# Fitting a minibinder to dihydropteroate synthase

A lone tryptophan marks this site on dihydropteroate synthase from Acidimicrobiales, amid helices rich in leucine, alanine and acidic residues.

Target sequence: MATLTVMGIVNVTPDSFSDGGSYLDADDAVAHGLRLVAEGADVIDVGGESTRPGAEPVSVDAELARVLGVVEQLSEKVTVSIDTRHEAVARAAVAAGATILNDVGASLGRVAADLGVGWVAMHSPADPSVMARHVHYVDVVDEVTSSLVDAAEDALSAGAPRVWIDPGIGFGKDLDGNLDLLAHLDQLVTTGWPVALGTSRKSSLGILSGQADRLIDPAAFDPPTEDRLEASLATAVWAATAGVEMLRVHDVALTVEAIAAARGTNFIHDGALASHYTVKEC

Starting binder: MKILELLEKKKKNAKEPTKELIQFLILLFEYVEKDDGETEEKREEYEQAAEIILEYIDKLDKRRKEKKK

The two are predicted to dock like this:
């Protein structure tokens, strides 16, 4: 039975649809992170810049101001991941207590190695304009897998203690590419690198849902800003079945419940701090 | 694949957002079927996962009704 790490998301951004204004207060962000831990999160992923396709850039100084206090406080109680693409933010967050770099664009592997921390290498096109136009792939599964394995091998050789590979669902892929990657997550797993996946809720699932709707009604628009809980739970169960080892999610309690049901574990989390007896350490 | 027949049947009577989810699962299983290298064990695992997902559709619908705005 594969070990599963649940990474709960804390966005400290004015752009967050769930809580743009409230999460700019560090105490509110910390309280949210602690609620996610009580729901069953093993890691809290803290981000101060939206990494959705098309998001506006945030200055390094602004990003730092948003995340450092939150990272410092949460890292006293739980494993913290920093969601950033900027080396300066990564280094400061690790100094504040983060032990994982969650890296859209897979550019910080050497930084993770230098700092002696874990690295989540997510596949995405480097050019934001290319992401908006969907990069063409000959074989998206082979190309994404090869790119991630090369990055992971380089980071491991440089001294990174732990690397996850993440195919980046919704980042620069068309409908066929996203479906192909989801259908072949077990191919990524068979590389021997632990696989991480984040399809929770908003931009990735909204894009994928809109792409699927247009197969039925070509005039369909992408879904509005509405929550996509059902698809989030479905992809979480699917990914766990394929042997994915890390899930990045907004809805921790429901995801933990769904995964426990799929694996035949009747684990119910009722307290402020819950533990997964067989999911985390087997 | 029997799961595709089940999903198509459930889609006929489904409403949004459940119908959208079922269509997504249909597309995903069509990709699983296209892979001639798939083992029977992999196919069975994904079919079981789909059945569990469908069970949680009802849970999600009930929770949405309880949280009506």

That tryptophan is the target's Trp238, and the second and third helices of the 69-residue binder both touch it. Below, positions up to 69 are the binder's, and higher ones are the target's. All structures and binding outcomes here are computed, not measured. Each design modifies the baseline, meaning the best design so far.

## Glu20 to Ala

Q: Glu20 hydrogen-bonds to the target's Ser209 and forms a salt bridge with Arg228, while lying near the acidic Asp213. What does alanine do here?

A: It brings a predicted gain and joins the baseline. Ala20 only grazes Ser209 and Asp213, and Pro17 shifts from Glu230 to Asp227. Relief from charge repulsion may outweigh the lost bonds.

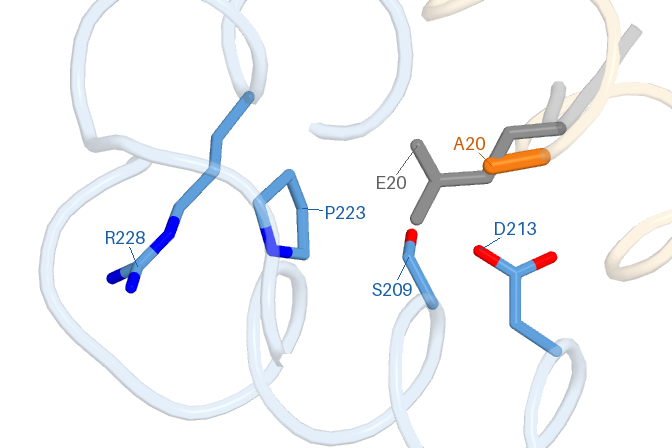
Glu20 to Ala, with the old side chain gray, the new one orange, and target residues Ser209, Asp213 and Arg228 blue. Dashes in these pictures mark polar contacts in a single prediction; some don't hold up in repeat predictions, and the text doesn't count them.

## Lys42 to Gly, Glu45 to Arg

Q: Lys42 pairs with the target's Asp186, and Glu45 brushes Thr241. What if they become glycine and arginine?

A: The predicted loss is large, and the baseline stays. Arg45 takes over the salt bridge, while Gly42 scarcely reaches Asp186. Glycine's flexibility may destabilize the helix, though neither mutation is tested alone.

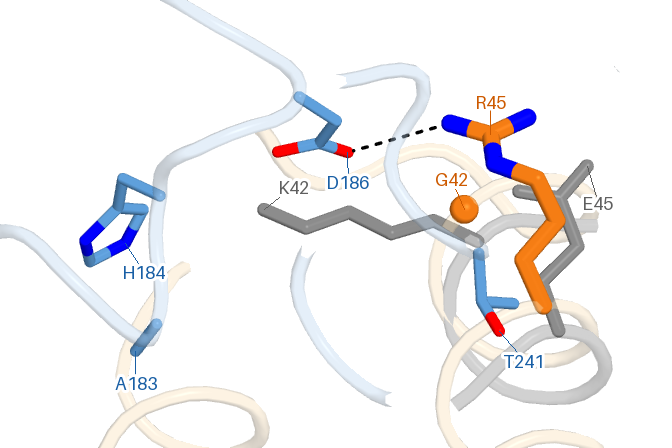
Lys42 to Gly and Glu45 to Arg, beside the target's Asp186 and Thr241.

## Leu27 to Phe, Tyr56 to Met, Asp61 to Glu

Q: Leu27 rests against Leu179, Ala212 and Leu215, Tyr56 hydrogen-bonds to Glu257, and Asp61 sits near Glu230. How do these mutations fare together?

A: The design is predicted to bind far more weakly and is dropped. No reliable placement on the target emerges, so contacts cannot tell us why.

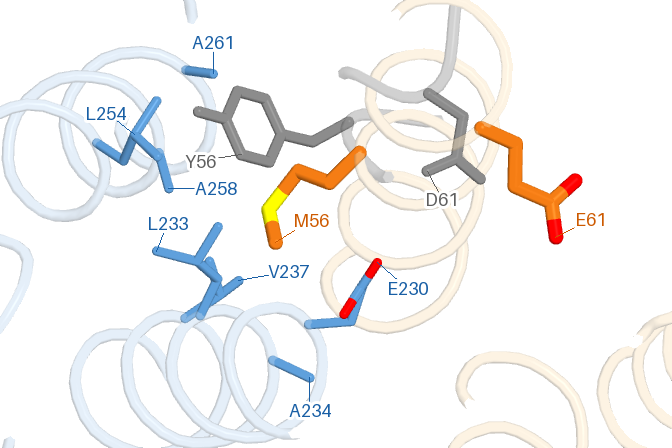
Tyr56 to Met and Asp61 to Glu, with the target's Glu230, Leu233 and Ala258.

## Leu60 to Phe

Q: Leu60 lightly touches the target's Leu229, Leu233 and Leu254. What happens with a larger hydrophobic side chain?

A: A large predicted loss follows, so leucine stays. The modelled arrangement becomes uncertain; perhaps a rigid ring cannot fit among these leucines.

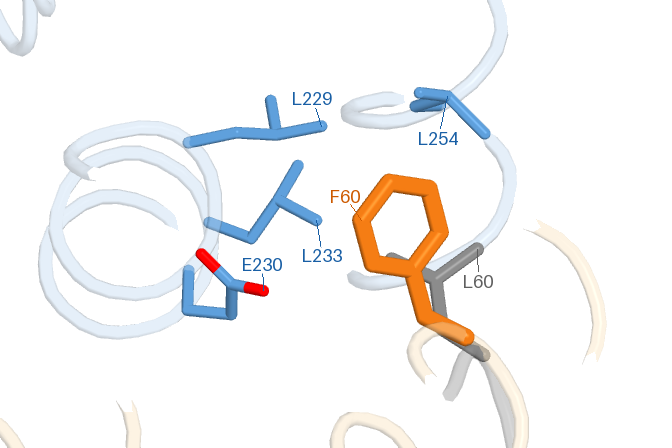
Leu60 to Phe, among the target's Leu229, Leu233 and Leu254.

## Leu27 to Met, Leu28 to Pro

Q: Leu27 contacts Leu179, Ala212 and Leu215, while Leu28 lies against Leu179, Leu182, Ala183 and Trp238. What do methionine and proline do?

A: Predicted binding is much weaker, and neither is kept. The complex is too uncertain for contacts to be read. Proline is the likelier cause, since it interrupts a helix's backbone hydrogen bonds.

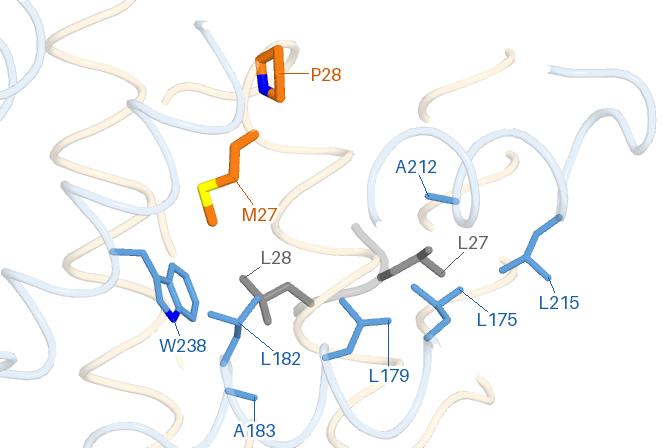
Leu27 to Met and Leu28 to Pro, overlaid on the earlier design's pose, with the target's Leu179, Leu215 and Trp238.

## Glu16 to Leu, Tyr56 to Trp

Q: Glu16 sits in a loop near the like-charged Asp213. Tyr56 hydrogen-bonds to Glu257 and touches Ala258. How do leucine and tryptophan compare?

A: They give a predicted loss, leaving the baseline unchanged. Trp56 reaches Leu233 and Leu254 but lacks the hydrogen bond, while Leu21 leaves Ala234 and Leu27 leaves Ala212. The bulky ring may loosen packing elsewhere, although Leu16 could contribute.

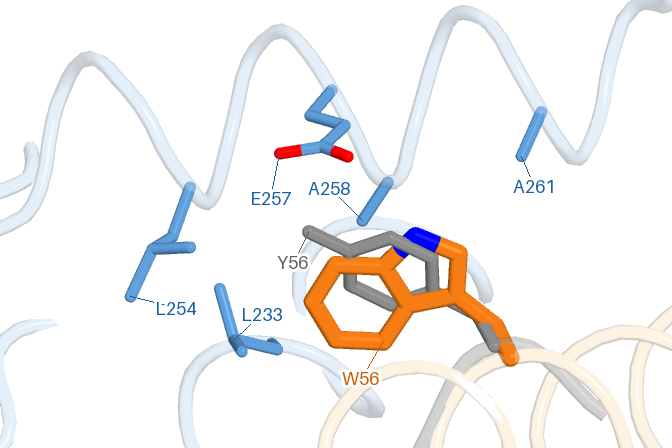
Tyr56 to Trp, with the target's Leu233, Leu254 and Glu257.

## Tyr56 to Phe

Q: What if Tyr56, lying against Glu257 and Ala258, loses only the hydroxyl that bonds to Glu257?

A: This design is predicted to bind more tightly and becomes the baseline. Phe56 keeps both neighbours and adds Leu233, although Leu21 again leaves Ala234. The spot seems to suit a nonpolar ring of moderate size.

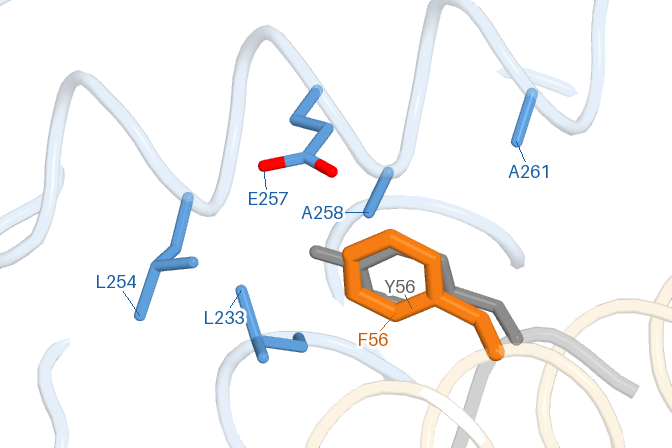
Tyr56 to Phe, with the target's Leu233, Glu257 and Ala258.

## Asp35 to Asn, Phe56 to Tyr

Q: Asp35 hydrogen-bonds to His184, and Phe56 touches Leu233, Glu257 and Ala258. What comes of neutralizing the first and giving the second a hydroxyl?

A: The result is a large predicted loss, and both mutations are discarded. Asn35 still bonds to His184 and Tyr56 regains its bond to Glu257, so the contacts do not explain it. The previous design implicates tyrosine, but Asp35's charge may also matter.

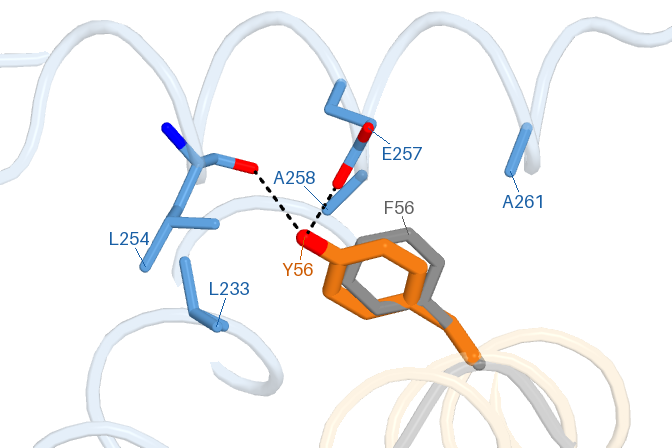
Phe56 to Tyr, with the target's Leu233, Glu257 and Ala258.

## Leu28 to Met, Glu45 to Leu, Ile52 to Leu

Q: Leu28 nestles among Leu179, Leu182, Ala183 and Trp238, Glu45 skims Thr241, and Ile52 meets Ala262. How do these hydrophobic replacements fare?

A: Binding is predicted to weaken, so the baseline holds. Leu45 settles against Thr241 and Leu52 keeps Ala262, but Met28 loses Ala183. Branched leucine may fit position 28 better, though that change is not isolated.

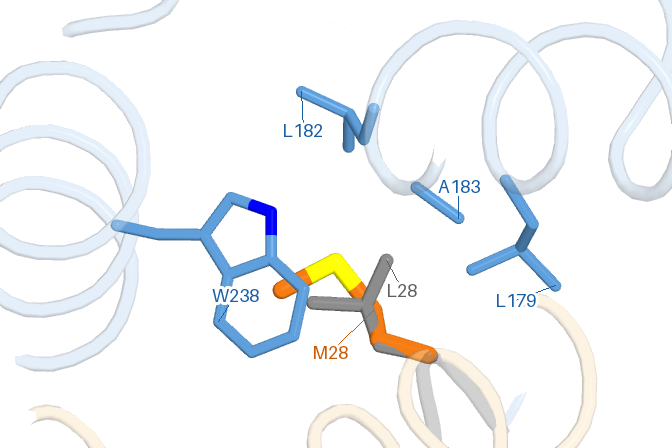
Leu28 to Met, with the target's Leu179, Leu182, Ala183 and Trp238.

## Leu21 to Glu, Glu45 to Ser, Tyr46 to Gln

Q: Leu21 touches Glu230, Glu45 just reaches Thr241, and Tyr46 covers Trp238, Thr241 and Ala242. What do polar replacements bring?

A: They bring a predicted loss and are set aside. The binder shifts, and Phe24 leaves Leu179 and Leu182. Ser45 bonds to Thr241's backbone, but Gln46 retains only Trp238 and Glu21 faces the acidic Glu230. Repulsion and reduced packing may both contribute.

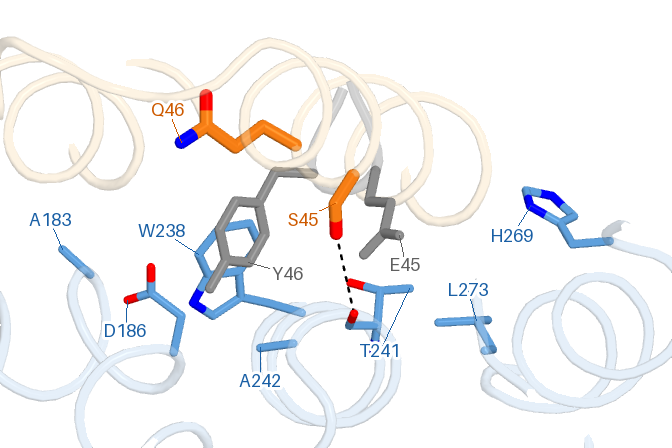
Glu45 to Ser and Tyr46 to Gln, with the target's Trp238, Thr241 and Ala242.

## Tyr31 to Trp

Q: Tyr31 hydrogen-bonds to Asp176 and leans on Leu179 and Asp180. What does a larger ring do?

A: Predicted binding is about the same, and the mutation is not adopted. Trp31 keeps those neighbours without the hydrogen bond, suggesting that the bond adds little or that the broader ring compensates.

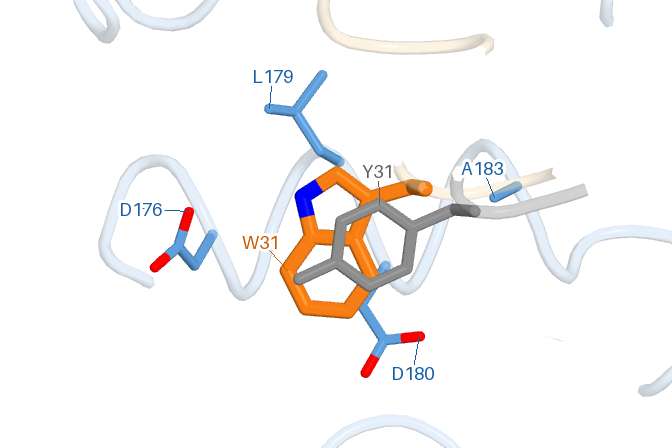
Tyr31 to Trp, with the target's Asp176, Leu179 and Asp180.

## Glu38 to Ala

Q: Glu38 lies in a loop close to another acid, the target's Asp186. What follows from removing its charge?

A: The prediction hardly moves, and Glu38 stays. Ala38 makes no lasting contact with the target. A loop may already let glutamate turn toward water, leaving little repulsion to relieve.

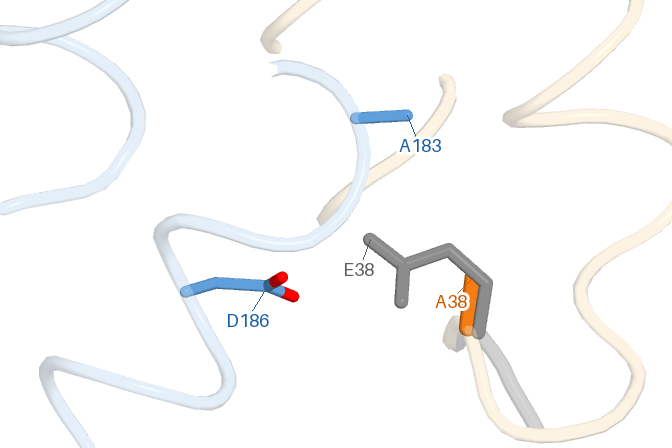
Glu38 to Ala, with the target's Ala183 and Asp186.

## Phe24 to Leu, Tyr31 to Lys

Q: Phe24 contacts Leu179, Leu182 and Leu208, while Tyr31 lies against Asp176, Leu179 and Asp180. What if leucine and lysine replace these rings?

A: There is a predicted gain, and both enter the baseline. Lys31 forms salt bridges with Asp176 and Asp180, while Leu24 makes only glancing contacts. Leu21 regains Ala234 and Ile53 reaches Leu233. Charge pairing is a plausible reason, though the smaller Leu24 may also help the helices settle.

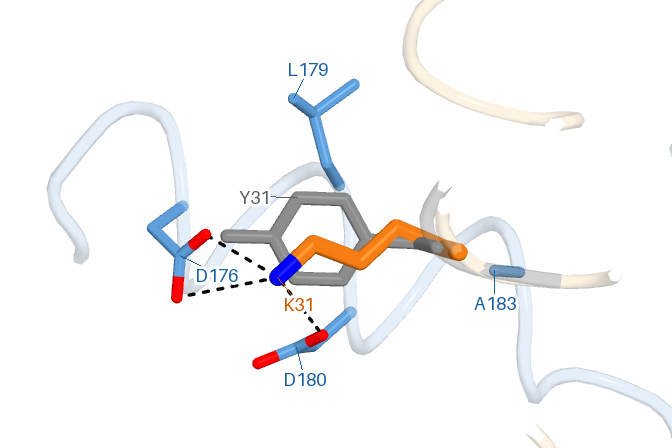
Tyr31 to Lys, with the target's Asp176, Leu179 and Asp180.

## Gln23 to Glu

Q: Gln23 rests on Ala212 and Ile216. What does a similarly shaped acid do?

A: Predicted binding is essentially unchanged, so glutamine remains. Glu23 keeps that packing and bonds to Asp213's backbone, but also approaches its negative charge. The effects may cancel.

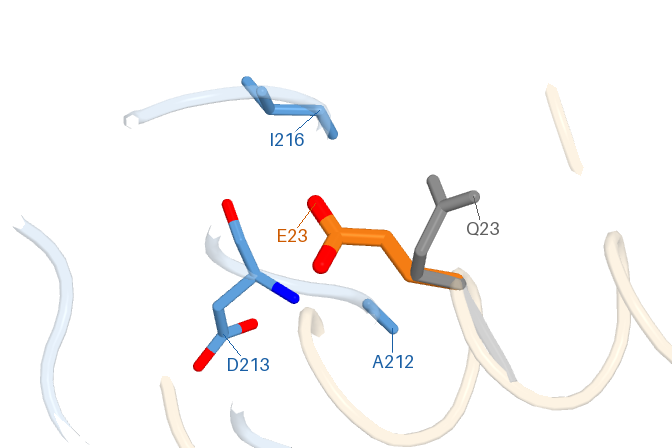
Gln23 to Glu, with the target's Ala212, Asp213 and Ile216.

## Leu21 to Ala, Arg43 to Lys, Ile53 to Phe

Q: Leu21 touches Glu230 and Ala234, Ile53 touches Leu233, Ala234 and Val237, and Arg43 has no consistent target partner. How does this combination fare?

A: It is predicted to bind more tightly and is carried forward. Ala21 meets Glu230 and Ala231, Phe53 covers Leu233 and Ala234, and Lys43 remains unengaged. Leu24 now rests on Leu208, Leu25 meets Ala234, and Arg64 pairs with Glu230. Shrinking one side chain while enlarging another may improve the fit, but no single mutation can take the credit.

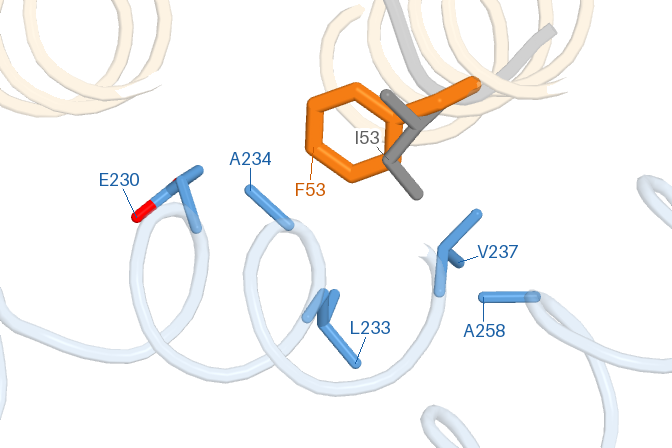
Ile53 to Phe, with the target's Leu233, Ala234 and Val237.

## What this target wants

The best design overall combines Glu20 to Ala, Leu21 to Ala, Phe24 to Leu, Tyr31 to Lys, Arg43 to Lys, Ile53 to Phe and Tyr56 to Phe. It is predicted to bind far more tightly than the start, with a confidently modelled interface.

Final binder: MKILELLEKKKKNAKEPTKAAIQLLILLFEKVEKDDGETEEKKEEYEQAAEIFLEFIDKLDKRRKEKKK

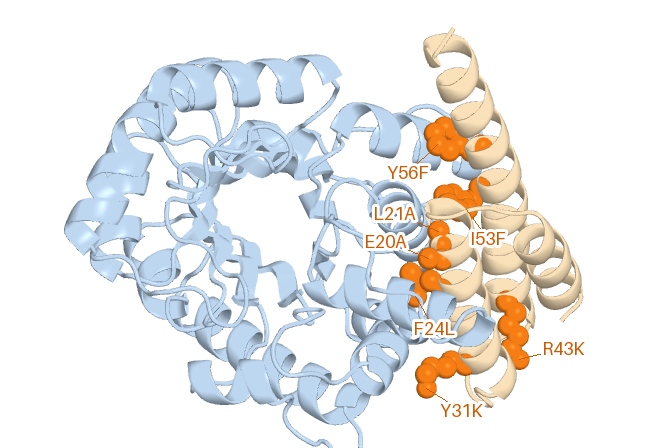
The final complex, with the target pale blue, the binder pale orange, and side chains that differ from the start as orange spheres.

The predictions favor a hydrophobic centre, with the binder's Leu28, Phe29, Val32 and Tyr46 around the target's Trp238. Beside it, they favor a small, uncharged residue at 20, phenylalanine over tyrosine at 56, and leucine over phenylalanine at 60. Ala21, Leu24 and Phe53 also fit, though each is supported only in combination.

At the acidic rim, the best model uses positive side chains: Lys31 against Asp176 and Asp180, Arg63 against Glu257, and Arg64 against Glu230. Asp35 adds a hydrogen bond to His184.

Designs with several mutations suggest, less firmly, avoiding proline or glycine within the interface helices, an acid at 21, glutamine at 46 and tryptophan at 56. Overall, the predictions favor well-sized nonpolar side chains and complementary charge over extra hydrogen bonds.